# Designing a minibinder for a lasso peptide biosynthesis B2 protein

How can a small protein satisfy polar backbone groups and an acidic side chain while also covering the oily surfaces beside them? That is the problem posed by this site on the lasso peptide biosynthesis B2 protein from an unclassified Caulobacter.

Target sequence, possibly one domain of the protein: MPASASLARSGRAAPLAAGVHGVAIDDDVVLLDEGADAYYCLAAAAGLFSTDAGGVVRAVHDEIAPQLQAAGMIGQGDEPRRAPPRLPRRSIDLWAGPFWPGGRAALRLVGAGLAAERDFRLLPLGGLLERARRRRRPAPSPPGRLEAACVAYAALRPWAPFGGACLQRSYMMLIYLRSLGLDADWVIGVRTWPFAAHCWLQAGDVALDDDHERLAAYTPLMVV

Starting binder, 63 residues: MRRRRRRYVIFVGSLKTGRQYLIVVDDDDVDVYDLNDDDDPVDEDLDDNYVDFVKVFLVVDDD

Predicted structure:
């Protein structure tokens, strides 16, 4: 009778946990764990993951799955995931609008700034992303109204006292758009040379709060 | 005398703070290097989470 249990090896690749996202960039893999607010660069690890055409990790191979399981990064794989969008090919023309878009827009921007600061103070990253997911609008935003709102926001933002990293700034703008009944894709992208993450708003192929040429340096990792 | 050293290097970042770190684990010694341009205080709790990931990731196959 065998005295020791044989090491069971999965015949199938394991999926990432629901709050864990990965993308391959060349030979490297970047993983984001929403629960830990941590993104990691795993050098030369692309062969340890299965990816789709855009480089997005779909499954973890047996060679590294035990380590990721021990770190809580392996899941059941049943929940649908939104595919990150392609990088935008156009940007909003920020010079198209008036210098002063009006007091209603200014009050909305202040409200969005206060809400963003409150949420960042009170919620961990996973909570922020989940709140943003729950508040998604199912219908597409009319492009003309969306662009006008982005232009008004851009005109007001340099005067605003609200700061923070790119995540907080893009979240504030998302709140502002949603207060108008509009929406956008909240995209998180990464690069490996140099290692960095960036967050932006996008609708279709249009960047709403950043220059699409600057965004070309990043690979989309996830979307809210 | 033969020295047995395990040295691991991982880049880590936080989305909420926007800060980045280099974690070097050399045997049981862990050094965290802040890679940002300023000297503002680092959230010690975030550093502990990153160290735990590195140790779990690298220890699971080491008997």
């Amino acid at each position: 009778m065998p005295a020791s249990a044989s090491l069971a090896r999965s015949g199938r690749a394991a999926p990432l946990a629901a709050g864990v996202h990965g993308v391959a960039i060349d030979d490297d893999v970047v993983l984001l764990d929403e629960g830990a607010d941590a993104y990691y660069c795993l050098a030369a690890a692309a062969g340890l993951f299965s990816t789709d055409a855009g480089g997005v990790v779909r499954a973890v191979h047996d060679e590294i799955a035990p380590q990721l399981q021990a770190a809580g990064m392996i899941g059941q794989g049943d929940e649908p995931r939104r595919a990150p969008p392609r990088l935008p090919r156009r940007s909003i023309d920020l010079w198209a609008g008036p210098f002063w878009p009006g007091g209603r827009a200014a009050l909305r921007l202040v409200g969005a700034g206060l809400a963003a600061e409150r949420d960042f103070r009170l919620l961990p990253l996973g909570g922020l992303l989940e709140r943003a997911r729950r508040r998604r609008r199912p219908a597409p935003s009319p492009p003309g109204r969306l662009e006008a709102a982005c232009v008004a926001y851009a005109a007001l933002r340099p005067w605003a006292p609200f700061g923070g990293a790119c995540l907080q700034r893009s979240y504030m703008m998302l709140i502002y758009l949603r207060s108008l009944g509009l929406d956008a894709d909240w995209v998180i992208g990464v690069r490996t040379w140099p290692f960095a993450a960036h967050c932006w708003l996008q609708a279709g192929d249009v960047a709403l709060d950043d220059d699409h040429e600057r965004l070309a340096a990043y690979t989309p990792l996830m979307v809210v | 005398m033969r020295r047995r050293r395990r040295r691991y290097v991982i880049f880590v970042g936080s989305l909420k703070t926007g800060r980045q770190y280099l974690i070097v684990v050399d045997d049981d010694d862990v050094d965290v290097y802040d890679l940002n341009d300023d000297d503002d205080p680092v959230d010690e709790d975030l550093d502990d989470n990153y160290v735990d990931f590195v140790k779990v990731f690298l220890v699971v196959d080491d008997d």

All structures here are computed, so read every effect on binding as a prediction rather than a measurement. Each variant is made from, and compared with, the baseline, meaning the best design so far. Mutations always refer to the binder.

1. Q: What do Ile10Leu and Gly13Thr, in the binder's first strand, do?

A: They are predicted to diminish binding greatly, so the baseline stays. Originally, Ile10 rests against target Tyr40, and Gly13 shares a backbone hydrogen bond with target Tyr39. The variant cannot be placed reliably. Threonine's branched side chain may crowd the paired strands, though neither mutation is tested alone.

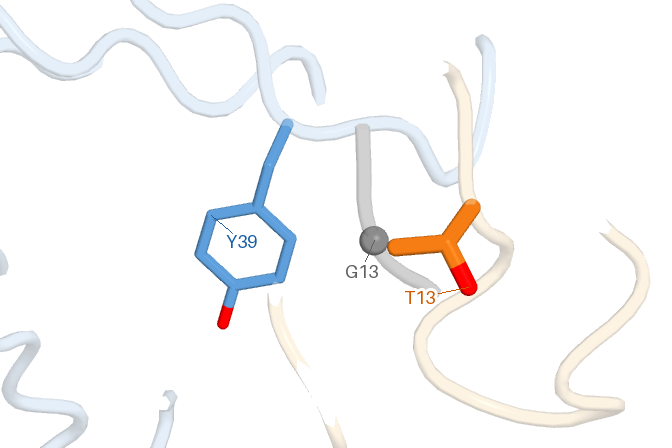
Gly13Thr beside target Tyr39, with the old side chain gray, the new one orange and target residues blue. Each close-up shows one of several predicted models, with close polar atoms joined by dashes; only those that persist from model to model count as bonds in the text.

2. Q: How do the loop mutations Leu15Asn and Lys16Asn fare with the helix mutation Phe57Leu?

A: A large predicted loss rules them out. In the baseline, Leu15 nestles among target Leu32, Tyr39, Leu125 and Ile188. Binder Lys16 hydrogen-bonds to the backbone of target Phe120 and Leu123, while Phe57 touches target Ile64 and Gln67. The new arrangement is uncertain, but short, polar asparagine plausibly replaces neither leucine's oily surface nor lysine's reach.

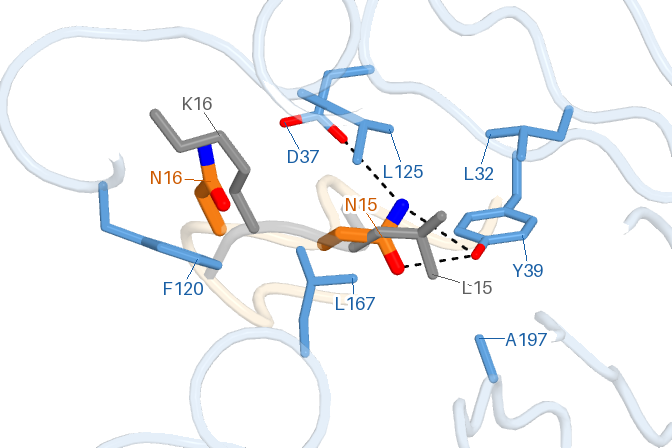
Leu15Asn and Lys16Asn with target Leu32, Asp37, Tyr39, Phe120 and Leu125.

3. Q: What follows from Val12Thr in the first strand and Asn49Ser in the helix?

A: Predicted binding is essentially unchanged, and the baseline stands. Threonine, shaped like valine, keeps the contact with target Tyr40 and adds a hydrogen bond to target Tyr39's backbone. That bond may only repay the cost of taking a hydroxyl out of water. Either residue at binder position 49 just grazes target Ala36 and Tyr40.

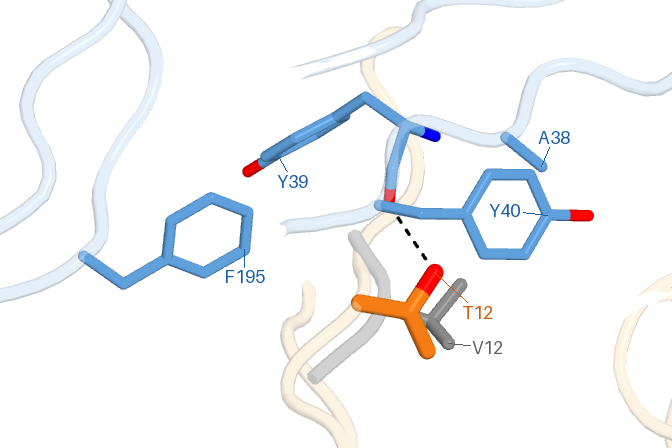
Val12Thr with target Ala38, Tyr39, Tyr40 and Phe195.

4. Q: What happens when Leu15Asn is paired with Lys16Ile?

A: Predicted binding diminishes sharply, and the pair is dropped. No dependable bound arrangement emerges. Isoleucine is hydrophobic like lysine's stem but lacks the amino group that can bond to the target backbone, while asparagine again seems ill suited to Leu15's nonpolar surroundings.

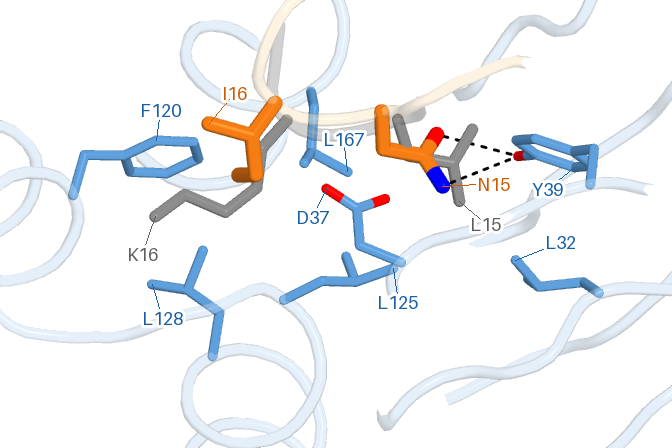
Lys16Ile and Leu15Asn with target Leu32, Asp37, Tyr39, Phe120, Leu125 and Leu128.

5. Q: How does the binder respond to Ile10Phe and Gly13Ala?

A: The result is a predicted loss, leaving the baseline in place. The variant's position is too uncertain to tell whether the contacts with target Tyr39 and Tyr40 survive. Both replacements of Gly13 accompany losses, suggesting little room there, but both come with a mutation of binder Ile10.

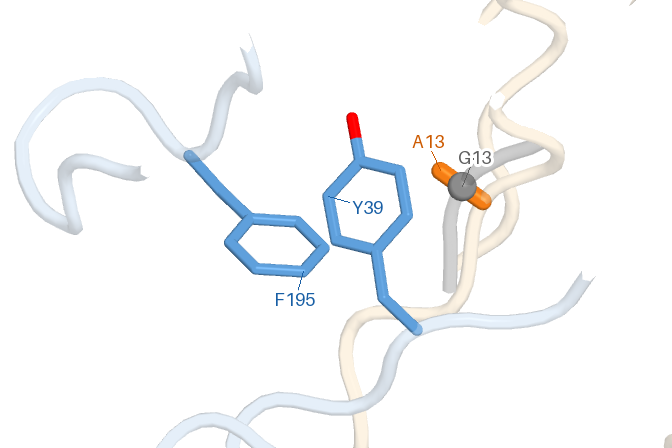
Gly13Ala with target Tyr39 and Phe195.

6. Q: What comes of Val12Met in the strand, Thr17Val in the loop and Val56Tyr in the helix?

A: They are predicted to diminish binding and are not kept. Beforehand, Val12 meets target Tyr40, Thr17 brushes target Ala165, and Val56 lies against target Ala70 and Ala71. Methionine or tyrosine may be too bulky, but without a trustworthy model of the complex this remains a guess.

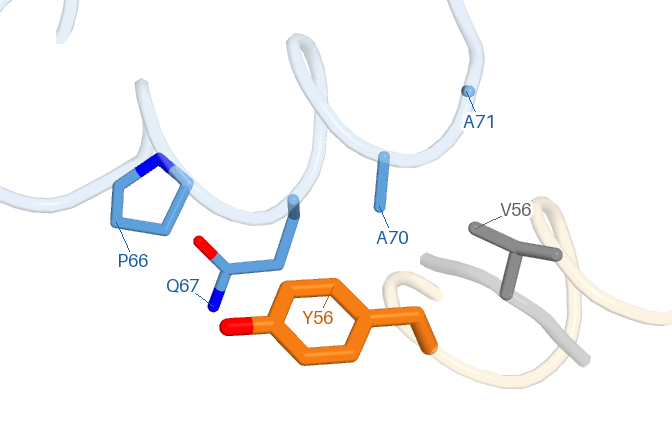
Val56Tyr, laid onto the earlier design's pose, with target Pro66, Gln67, Ala70 and Ala71.

7. Q: What is the effect of Ser14Pro in the strand, Tyr50Arg in the helix and Asp61Ala in the tail?

A: Predicted binding diminishes, so the baseline holds. There, Ser14 and Tyr50 hydrogen-bond to target Asp37, Tyr50 also covers target Ala38, and Asp61 skims target Gln67. The new contacts are unresolved. Proline lacks serine's hydroxyl and often distorts strands, which offers one possible explanation.

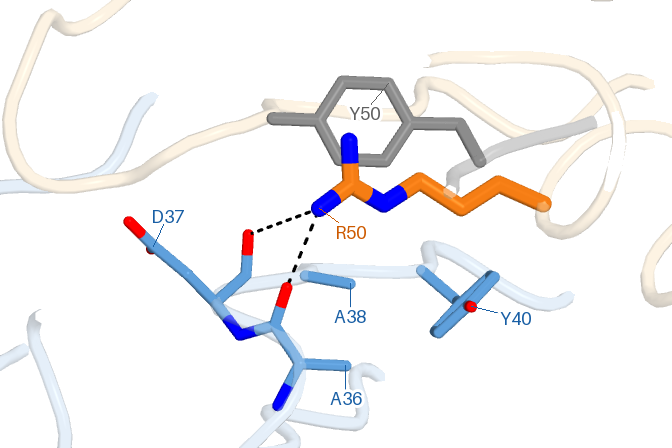
Tyr50Arg with target Ala36, Asp37, Ala38 and Tyr40.

8. Q: What about Val12Ala in the strand, Asp52Gln in the helix and Val59Asp in the tail?

A: Together they are predicted to boost binding, and this variant becomes the baseline. Alanine still reaches target Tyr40, while binder positions 52 and 59 make no lasting contact before or after. Binder Tyr50 trades its hydrogen bond to target Asp37's backbone for packing against Tyr40. The smaller alanine may let its neighbours settle, but its contribution is not isolated.

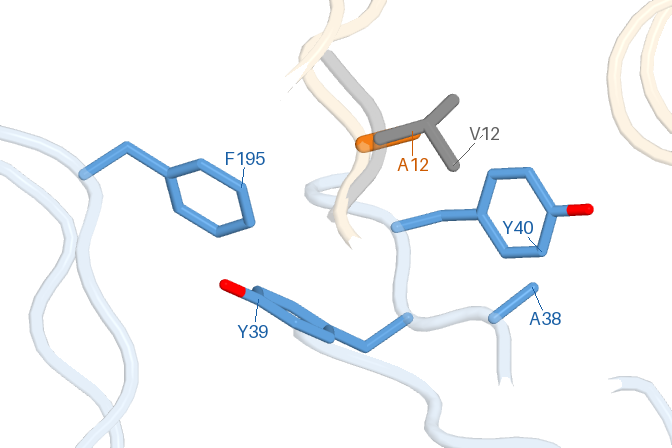
Val12Ala with target Ala38, Tyr39, Tyr40 and Phe195.

9. Q: How do Gly13Asn, Leu15Asn and Lys16Ala fare together?

A: They bring a large predicted loss and are discarded. The original residues pair with target Tyr39, bond to target Asp37 and cover the hydrophobic patch around target Leu125, whereas the variant has no convincing placement. Every variant containing Leu15Asn fares very poorly, but each also removes binder Lys16, so their effects cannot be separated.

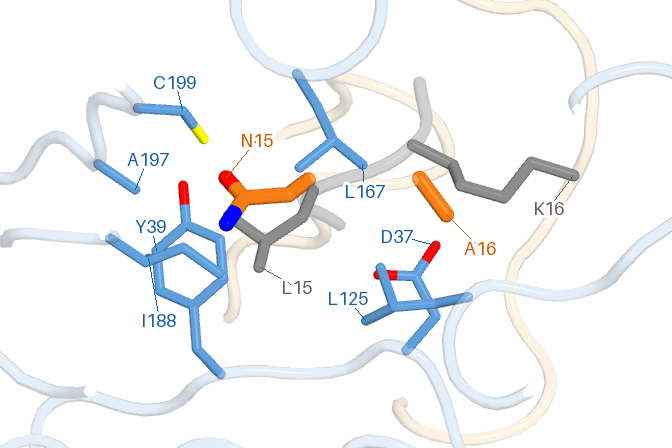
Lys16Ala and Leu15Asn, laid onto the earlier design's pose, with target Asp37, Tyr39, Leu125 and Ile188.

10. Q: What do Ala12Leu in the strand and Phe57Trp in the helix do?

A: A predicted loss follows, and neither is kept. Leucine retains the contact with target Tyr40, but binder Ile10 and Tyr50 lose theirs, with Tyr50 regaining its bond to target Asp37. Tryptophan stays on target Leu42 while exchanging Ile64 and Leu68 for Ala45 and Leu48. Extra bulk at either position may disturb the surrounding fit.

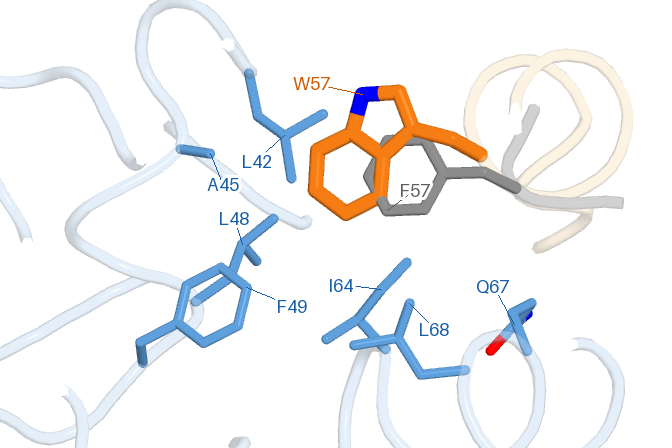
Phe57Trp with target Leu42, Ala45, Leu48, Ile64 and Leu68.

11. Q: What results from the helix mutations Asn49Ala, Tyr50Met and Val56Ile?

A: They yield a predicted gain, and all enter the baseline. Ala49 remains peripheral, and methionine preserves tyrosine's contacts with target Ala38 and Tyr40. Isoleucine keeps target Ala70 and Ala71 while extending to Gln67. A more hydrophobic helix face may suit this surface, although no single mutation can take the credit.

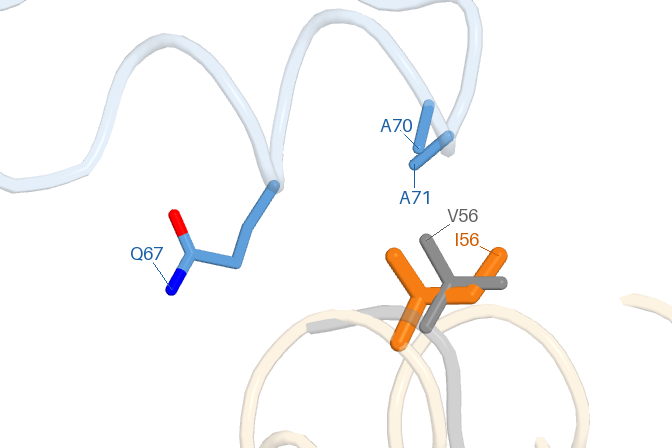
Val56Ile with target Gln67, Ala70 and Ala71.

12. Q: What happens with Arg3Tyr near the N-terminus and Phe53Ile in the helix?

A: The predicted loss is large, so the baseline is retained. Binder position 3 has no steady partner either way. Phe53 spans target Tyr40, Leu42, Leu68, Ala71 and Met73, but isoleucine reaches only Tyr40 and Met73. Neighbouring contacts shift too, with binder Gln52 meeting target Ala70 and Ala71, and binder Ile10 leaving target Tyr40. The broad ring probably fills this hollow better.

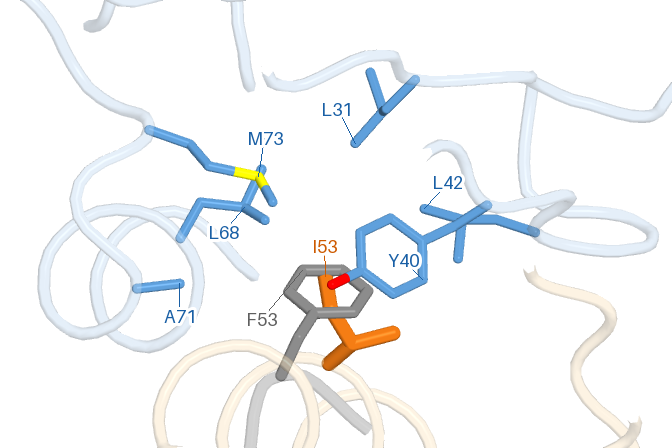
Phe53Ile with target Leu31, Tyr40, Leu42, Leu68, Ala71 and Met73.

13. Q: What if Arg3Tyr and Phe53Ile are joined by Val9Ile in the first strand?

A: This combination is also predicted to diminish binding greatly and is set aside. Binder positions 3 and 9 form no persistent contacts, and Ile53 keeps only target Tyr40 among phenylalanine's partners. Binder Met50, Ile56 and Phe57 also lose some packing, consistent with a less well seated helix.

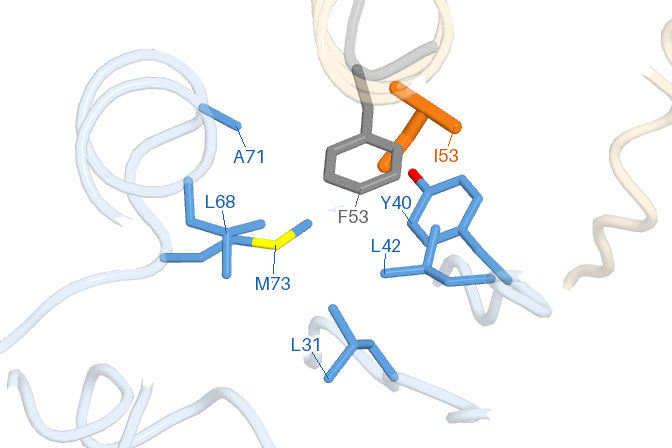
Phe53Ile amid target Leu31, Tyr40, Leu42, Leu68, Ala71 and Met73.

14. Q: How do Phe11Ile in the strand and Phe53Met in the helix perform?

A: They give a large predicted loss and are not carried forward. Ile11 preserves the backbone bond with target Cys41 and the contact with target Phe195, although binder Gln20 loses its hold on Phe195. Met53 reaches target Tyr40, Leu42 and Met73 but misses Leu68 and Ala71. Incomplete filling is again plausible, though Phe11Ile may contribute.

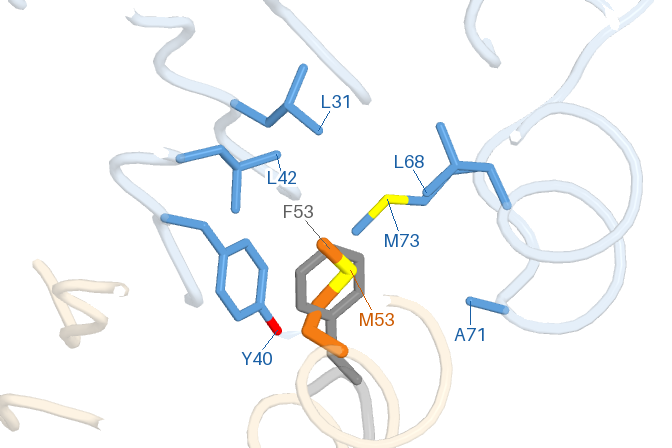
Phe53Met with target Leu31, Tyr40, Leu42, Leu68, Ala71 and Met73.

15. Q: What do Arg3Tyr and Val60Leu, near opposite ends of the binder, do?

A: They are predicted to boost binding and join the baseline. Neither position engages the target steadily, before or after, so direct contacts do not explain the gain. Elsewhere, binder Ile23 meets target Tyr40 and binder Leu46 meets target Ala38, while binder Lys16, Gln20 and Met50 shed some packing. Arg3Tyr's presence here suggests that Phe53Ile drives the losses in variants 12 and 13.

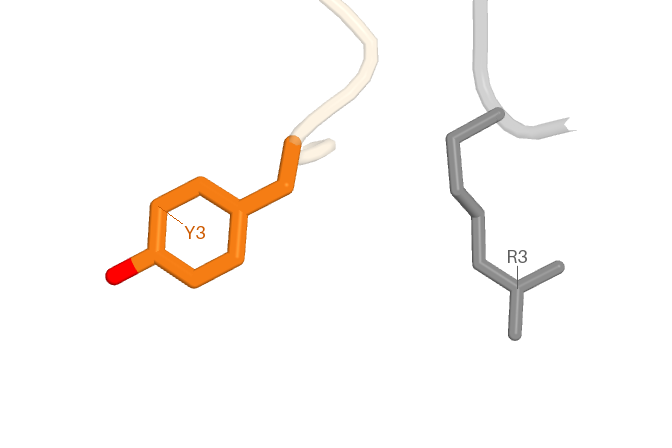
Arg3Tyr, with the old binder laid onto the new pose and no target residue close enough to draw.

Variant 15 is the best design overall, with a confidently modelled interface and a large predicted gain over the start. It carries Arg3Tyr, Val12Ala, Asn49Ala, Tyr50Met, Asp52Gln, Val56Ile, Val59Asp and Val60Leu.

Final sequence: MRYRRRRYVIFAGSLKTGRQYLIVVDDDDVDVYDLNDDDDPVDEDLDDAMVQFVKIFLDLDDD

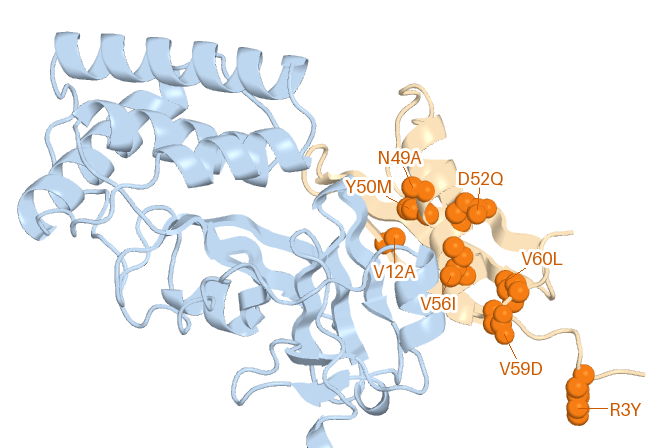
The whole final complex, with the target pale blue, the binder pale orange and side chains that differ from the start as orange spheres.

For this target, the predictions favor a binder strand whose Phe11 and Gly13 pair with the backbone of target Cys41 and Tyr39, while binder Ile10 and a small residue at position 12 rest on target Tyr40. Next, binder Ser14 bonds to target Asp37, Leu15 supplies a hydrophobic anchor, and Lys16 extends a hydrogen-bond donor toward the backbone of target Phe120 and Leu123. On the binder helix, they favor phenylalanine at 53 and 57, supported by nonpolar Met50 and Ile56.

Because the mutations come in groups, the cautions are inferences: avoid replacing binder Gly13, putting proline at 14, giving up the Leu15 and Lys16 pair, adding much bulk at 12, 56 or 57, or exchanging the Phe53 ring for a nonaromatic side chain.